# Fitting a nanobody to a patch of phenylalanine–tRNA ligase

The surface this nanobody covers is a patch of strands and loops on phenylalanine–tRNA ligase from Pichia kudriavzevii, where aromatic rings lie among charged and polar side chains.

Target sequence: MYPLCLMSLDKRFISQFKENQISIFKPYSKYPGSQRDISFWLPKTEDGNLVKLHENDLMEIVRENAGDLVESVKLTDEFVHPKTGKHSQTYRINYQSMDRNITNDEVNVMNDKTREELVEKFGVQLR

Starting nanobody: QVQLVESGGGLVQAGDSLRLSCAASGLTSSDYVMGWFRQAPGREREFVASINWGDGDTYGTDSVKGRFAISRDNAKNTMYLQMNSLKPEDTAVYYCAAASIDDDSSDWDYWGQGTQVTVSS

The two are predicted to dock like this:
């Protein structure tokens, strides 16, 4: 718990600005998060161009399946396969509730739906 | 058990064409990628082009794009490299290689002995 970050300690908060460091109060969940990675090969269009997929596109799909349980979606890895030239992306999804524990089974169901929609909407090849 | 044998190398003049072959034996599935490398004297071996044995998709380095074409003949289990508009800087030993498609590293599992290509000016 981080209750002392501390609107009532305004002077300490102001002092941090003076040093060009900003400490901003954020609520913390006492319930553990759950993390999943989704990796895939990007397809090419008929013209041979790489299909564009942005972090926001994935966030929209994850939010449709997980609602407020999604804490973050972040691109964590990207590379070109050295033998085939295929382009890979890996996204890390953190699931977390402010109100309760989330079971692995719940996260797995949500994550499976996200993987299915990625294939359907963007034509990716899961890896 | 896997064997790769290159052929078709030789001495040609600048502007000529040449076709290299790589006969593969002992590869019993379509779950691999085959490729061509070359090594000029005093230089490191460099990737030229590859072909996915399952779907025929190709990939090649920019330095030879438009001049070299990789292809395959599944019935003969043979890969080809068609080299057009050859330049003296294409002079090298050309190697055939193969690897599992599931291997994401830059390492290749099987190599041929190489065939010399010499392009005179």
């Amino acid at each position: 718990m981080y209750p002392l970050c501390l609107m009532s300690l305004d002077k300490r908060f102001i002092s941090q600005f003076k040093e060009n460091q900003i400490s901003i109060f954020k609520p913390y969940s006492k319930y553990p998060g759950s993390q999943r990675d989704i990796s895939f090969w990007l397809p090419k269009t008929e013209d041979g161009n790489l299909v564009k997929l942005h972090e926001n596109d994935l966030m929209e799909i994850v939010r449709e399946n997980a609602g407020d349980l999604v804490e973050s979606v972040k691109l964590t890895d990207e590379f070109v396969h050295p033998k085939t030239g295929k382009h890979s992306q890996t996204y890390r999804i953190n699931y977390q509730s402010m109100d309760r524990n989330i079971t692995n089974d719940e996260v797995n169901v949500m994550n499976d739906k996200t993987r299915e929609e990625l294939v359907e909407k963007f034509g990716v090849q899961l890896r | 058990q896997v064997q790769l044998v290159e052929s078709g190398g030789g001495l040609v003049q600048a502007g000529d064409s040449l076709r290299l072959s790589c006969a593969a034996s002992g590869l019993t599935s379509s779950d691999y990628v085959m490729g061509w490398f070359r090594q000029a004297p005093g230089r490191e071996r460099e990737f030229v082009a590859s072909i996915n044995w399952g779907d025929g998709d190709t990939y090649g380095t920019d330095s030879v794009k438009g001049r070299f074409a990789i292809s395959r003949d599944n019935a003969k289990n043979t890969m080809y490299l068609q080299m057009n508009s050859l330049k003296p800087e294409d002079t090298a030993v050309y190697y055939c290689a193969a690897a599992s498609i599931d291997d994401d590293s830059s390492d290749w599992d099987y190599w041929g002995q190489g065939t010399q290509v010499t392009v005179s000016s």

On the target, W41, D77, F79, H81, G85 and K86 lie in strands, while P82, K83, T84, Q125, L126 and R127 lie in loops. Every structure and binding outcome here is a computed prediction, untested by experiment.

Each design alters the binding loops (CDRs) of the template, the best nanobody so far. The first template is the starting sequence, which cannot be placed reliably on the target.

## D55F and S105D

What happens when CDR2 trades an aspartate for phenylalanine and CDR3 gains an aspartate? D55F with S105D is predicted to bind worse, so the template stays. Neither version has a dependable pose, leaving no contacts to explain why.

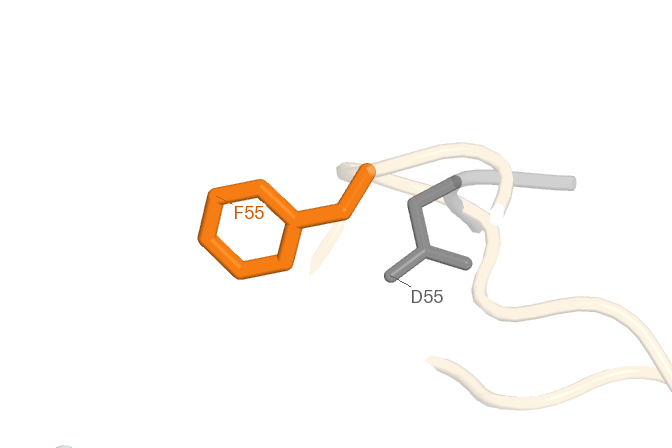
D55F, with no target residue near enough to draw; close-ups show old side chains in gray, new ones in orange and target residues in blue. In every panel, a dashed line is a polar contact in that particular model; the text goes by what most predictions agree on, which may be fewer bonds.

## D107S

Does removing a negative charge from CDR3 matter? D107S is predicted to be harmless, but offers no gain and is not kept. The backbone of S107 hydrogen-bonds to target K83, though the template has no reliable contacts for comparison.

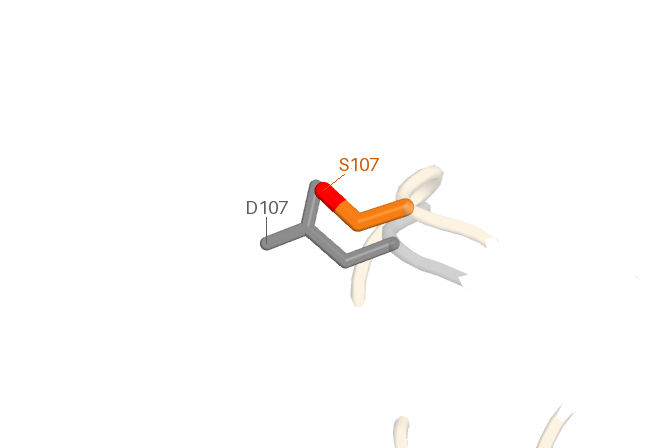
D107S, with no target residue close enough to show.

## Y59S and S105A

How do smaller side chains fare in CDR2 and CDR3? Y59S with S105A is expected to reduce affinity, and both are dropped. An aromatic ring and a serine hydroxyl are gone, but without a trustworthy pose the cause is unclear.

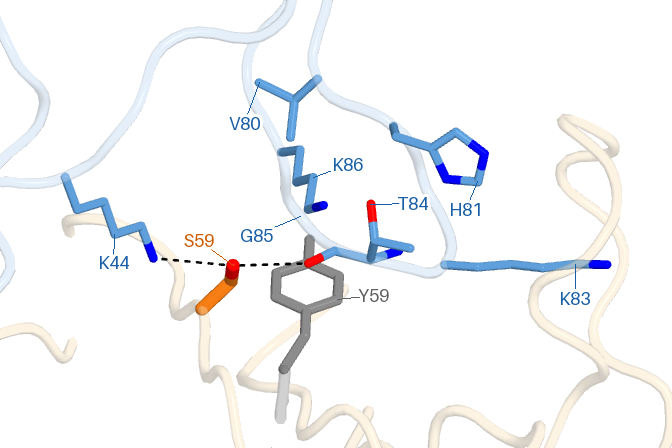
Y59S near target residues including K83, T84, G85 and K86.

## S106P

What does a proline, which restricts backbone motion, do in CDR3? S106P is predicted to leave binding about the same. The nanobody's placement remains uncertain, and the template stands.

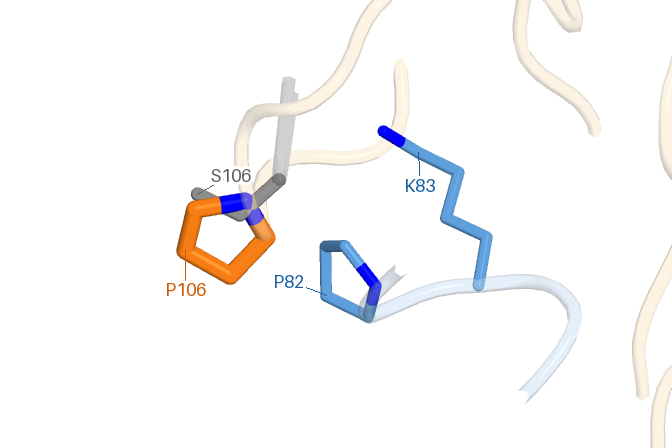
S106P beside target P82 and K83.

## N52D and D107E

What if CDR2 gains an acid while one in CDR3 grows longer? With N52D and D107E, the nanobody is predicted to bind more tightly, and it becomes the template.

It now has a credible pose, in which D52 forms a salt bridge with target K86 and the backbone of E107 hydrogen-bonds to target K83. Pairing a new negative charge with a lysine is a plausible source of the gain, but the substitutions arrive together, so neither can take the credit.

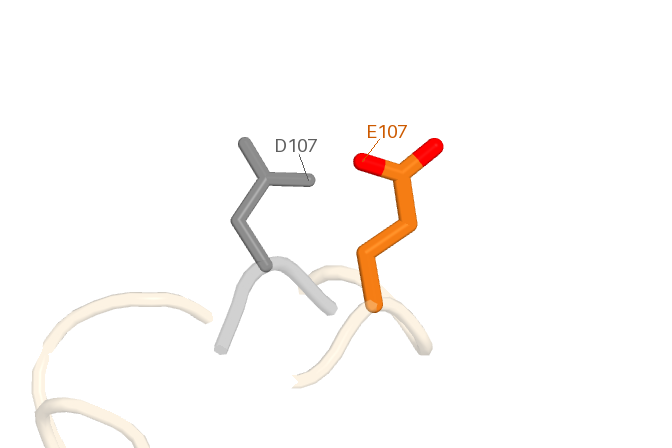
D107E, with no target residue within drawing range.

## V33E and E107L

How does adding a glutamate to CDR1 while removing one from CDR3 play out? V33E with E107L is predicted to be very harmful and is discarded.

In the template, V33 rests against target K83 and T84, and E107 bonds to that same lysine through its backbone. The variant has no reliable pose. Burying a charge where valine fits may be costly, although the leucine could also be responsible.

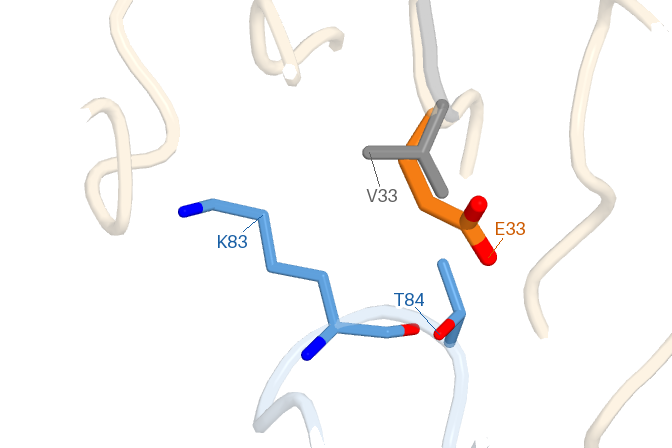
V33E laid onto the template's pose, beside target K83 and T84.

## S105T

Does an extra methyl group in CDR3 make a difference? S105T is expected to neither help nor hurt, and the template keeps serine. Both residues hydrogen-bond to target K83 through the backbone, which probably explains the tolerance for this small change.

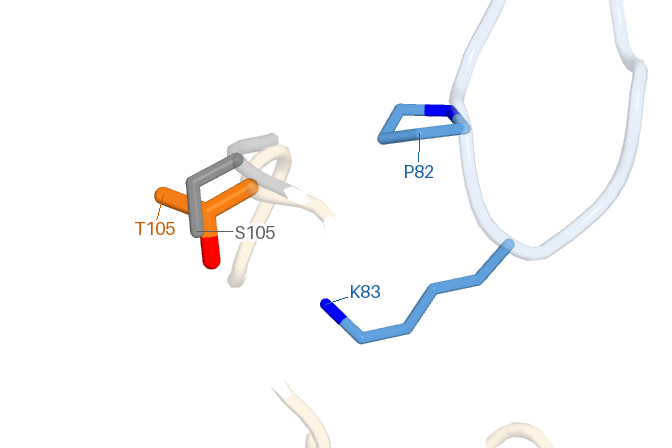
S105T next to target P82 and K83.

## D104R

What comes of reversing a charge in CDR3? D104R is expected to enhance affinity and is carried forward.

D104 only grazes target F79, H81 and P82. The longer arginine forms a salt bridge with target D77 and lies against the ring of target F79. It also sits near the positive target R127, but the new attractions appear to outweigh any repulsion.

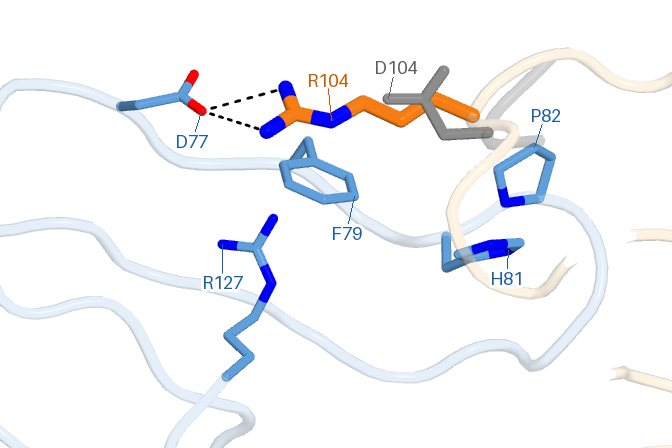
D104R among target D77, F79, H81, P82 and R127.

## Y59W and R104G

What about a larger ring in CDR2 with a glycine in CDR3? Y59W with R104G is predicted to bind more weakly, so the template is unchanged.

Y59 covers target T84 and G85, and tryptophan extends that coverage to P82 and K83. G104, however, gives up target D77 and F79 and merely brushes H81 and P82. The nanobody's D103 also loses its backbone hydrogen bond to target K83. These losses seem to exceed anything the larger ring adds.

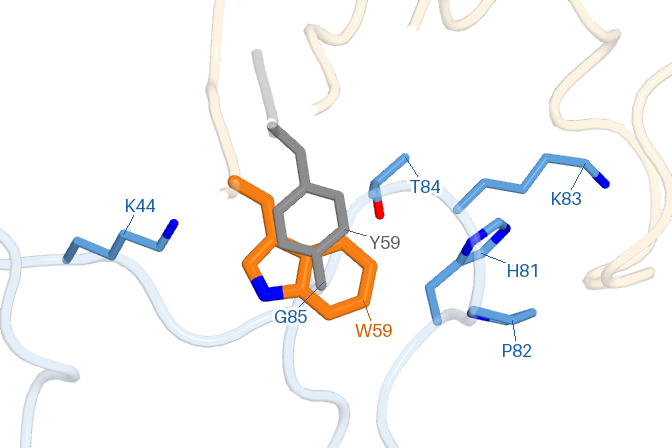
Y59W with target residues including P82, K83, T84 and G85.

## S50G and Y59F

Do the hydroxyls at these CDR2 positions matter? S50G with Y59F is predicted to bind about as well as the template and is not adopted.

Glycine loses serine's hydrogen bond to the backbone of target K83 and makes no lasting contact. The ring at 59 shifts from target T84 and G85 to K83 and T84. Either the hydroxyls contribute little or the changes offset each other.

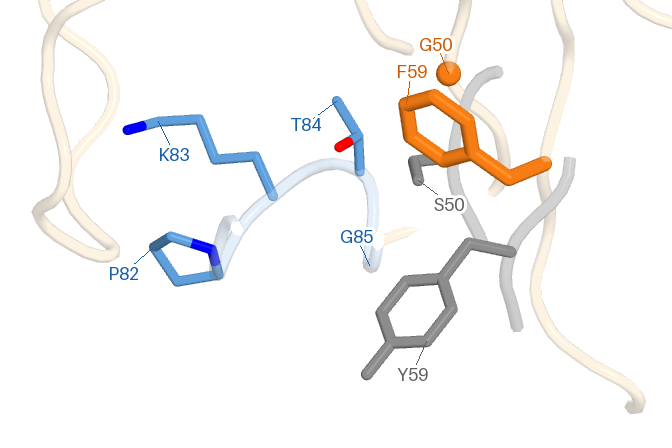
Y59F and S50G beside target P82, K83, T84 and G85.

## D52S and S106L

What follows when CDR2 loses an acid and CDR3 gains a leucine? D52S with S106L is expected to hurt, and neither is retained.

D52 lies against target K86 and forms a salt bridge with it, whereas serine hardly reaches target T84 or K86. Leucine packs against target P82, which S106 only skims, and the nanobody's I101 gains contact with target T84. The added packing apparently cannot replace the charge pair.

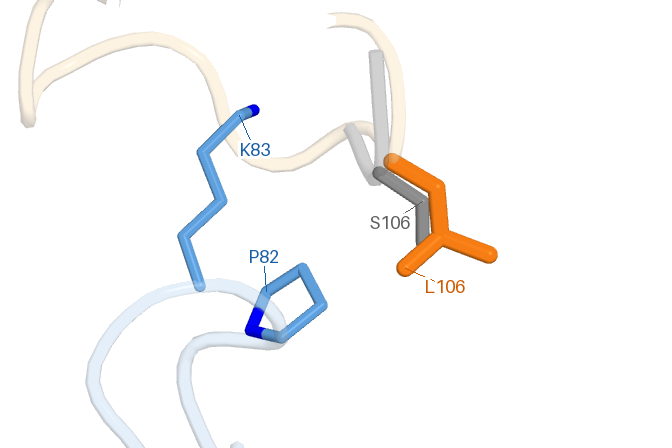
S106L alongside target P82 and K83.

## D55F and D102S

How does the nanobody respond to replacing an aspartate in each of CDR2 and CDR3? D55F with D102S is predicted to bind far more tightly, making this the new template.

Position 55 exchanges a salt bridge with target K86 for packing against target W41 and Q125, and the nanobody's D57 gains a hydrogen bond to that glutamine. Position 102 has no stable contact before or after. The contacts thus point to the phenylalanine, though D102S may contribute indirectly.

D55F also appeared in an earlier design predicted to bind worse. It may need an already anchored nanobody, or S105D may have masked its effect.

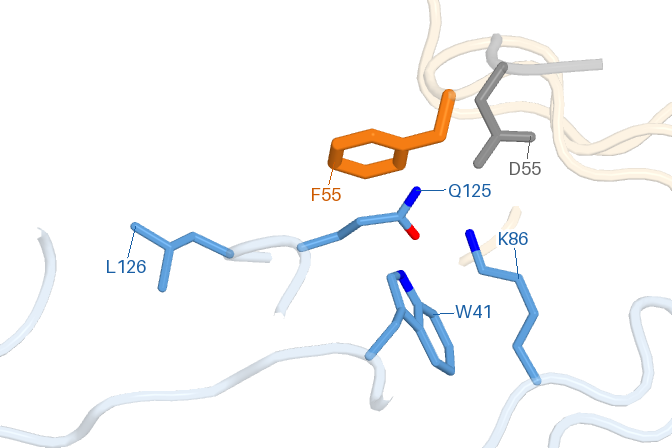
D55F with target W41, K86, Q125 and L126.

## I101R and S105V

What do an arginine and a valine bring to CDR3? I101R with S105V is expected to reduce affinity sharply and is set aside.

In the template, I101 packs against target H81, and the backbones of I101 and S105 hydrogen-bond to target H81 and K83, respectively. The variant cannot be placed with confidence. Since position 105 earlier tolerated threonine, which is shaped like valine, arginine is the likelier cause, though it is not tested alone.

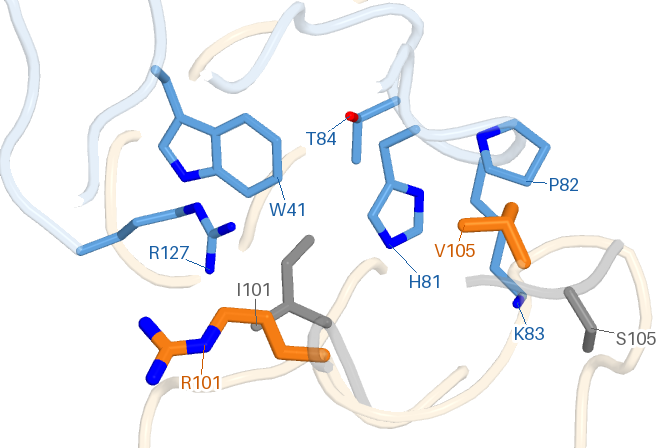
I101R and S105V laid onto the template's pose, near target residues including H81, P82 and K83.

## F55I

Does it matter which hydrophobic side chain occupies this CDR2 position? F55I is predicted to bind much worse, so phenylalanine stays.

Isoleucine still touches target Q125 but loses target W41, and the nanobody's D57 loses its hydrogen bond to the glutamine. New contact between the nanobody's I101 and target T84 does not make up for this. The lone substitution suggests that the ring's reach and flat shape matter beyond simple hydrophobicity.

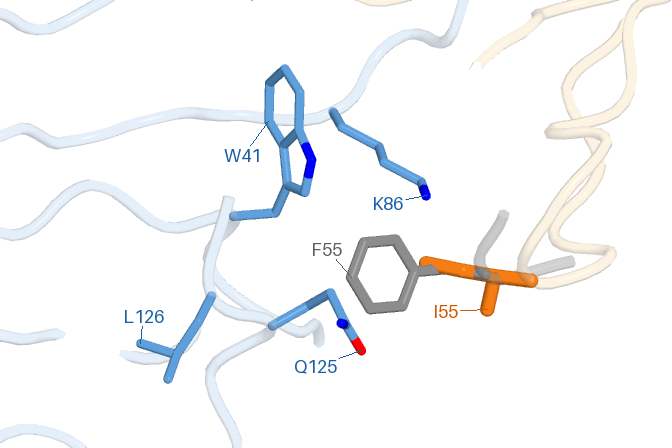
F55I with target W41, K86, Q125 and L126.

## V33T and S106I

What if CDR1 becomes more polar and CDR3 more hydrophobic? V33T with S106I is predicted to be strongly harmful, and the template stays.

Beforehand, V33 sits against target K83 and T84, while S106 makes only glancing contact with target P82 and K83. Afterwards, no dependable pose remains. Both designs that make position 33 polar fare badly, suggesting a nonpolar preference, but each carries another substitution.

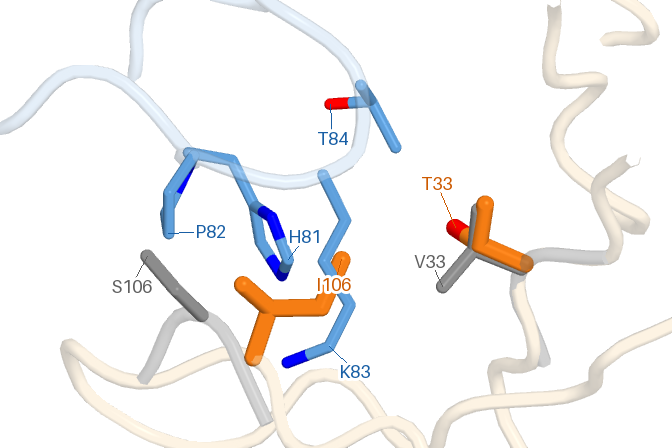
S106I and V33T laid onto the template's pose, beside target H81, P82, K83 and T84.

## The resulting nanobody

The best design overall carries N52D, D55F, D102S, D104R and D107E. It is predicted to bind far better than the start, with a confidently modelled interface.

Final sequence: QVQLVESGGGLVQAGDSLRLSCAASGLTSSDYVMGWFRQAPGREREFVASIDWGFGDTYGTDSVKGRFAISRDNAKNTMYLQMNSLKPEDTAVYYCAAASISDRSSEWDYWGQGTQVTVSS

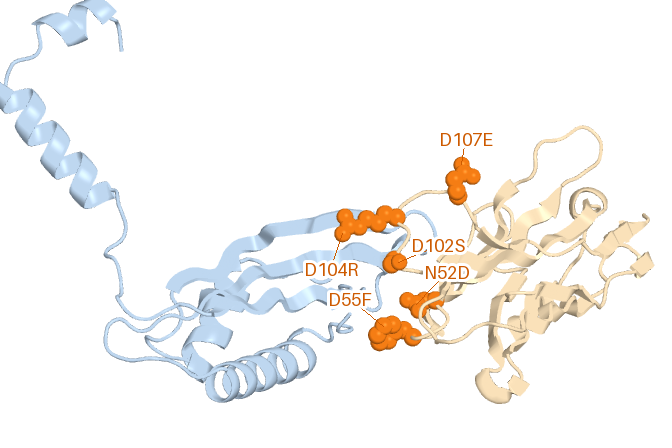
The whole final complex, with the target in pale blue, the nanobody in pale orange and side chains that differ from the start as orange spheres.

## What this target wants from a binder

The predictions favor a binder that surrounds target K83. The nanobody's V33, A99 and W108 pack against it, D103 supplies a salt bridge, and the backbones of D103, S105 and E107 hydrogen-bond to it. Nearby, nonpolar I101 meets target H81, and the ring of Y59 covers target T84 and G85.

Around that core, they favor acids at 52 and 57 facing target K86, arginine at 104 reaching target D77 and F79, and an aromatic ring at 55 against target W41 and Q125.

The clearest thing to avoid is exchanging that ring for isoleucine. Paired substitutions also argue, less directly, against polar residues at 33, arginine at 101, and giving up the salt bridges at 52 or 104 for extra packing elsewhere.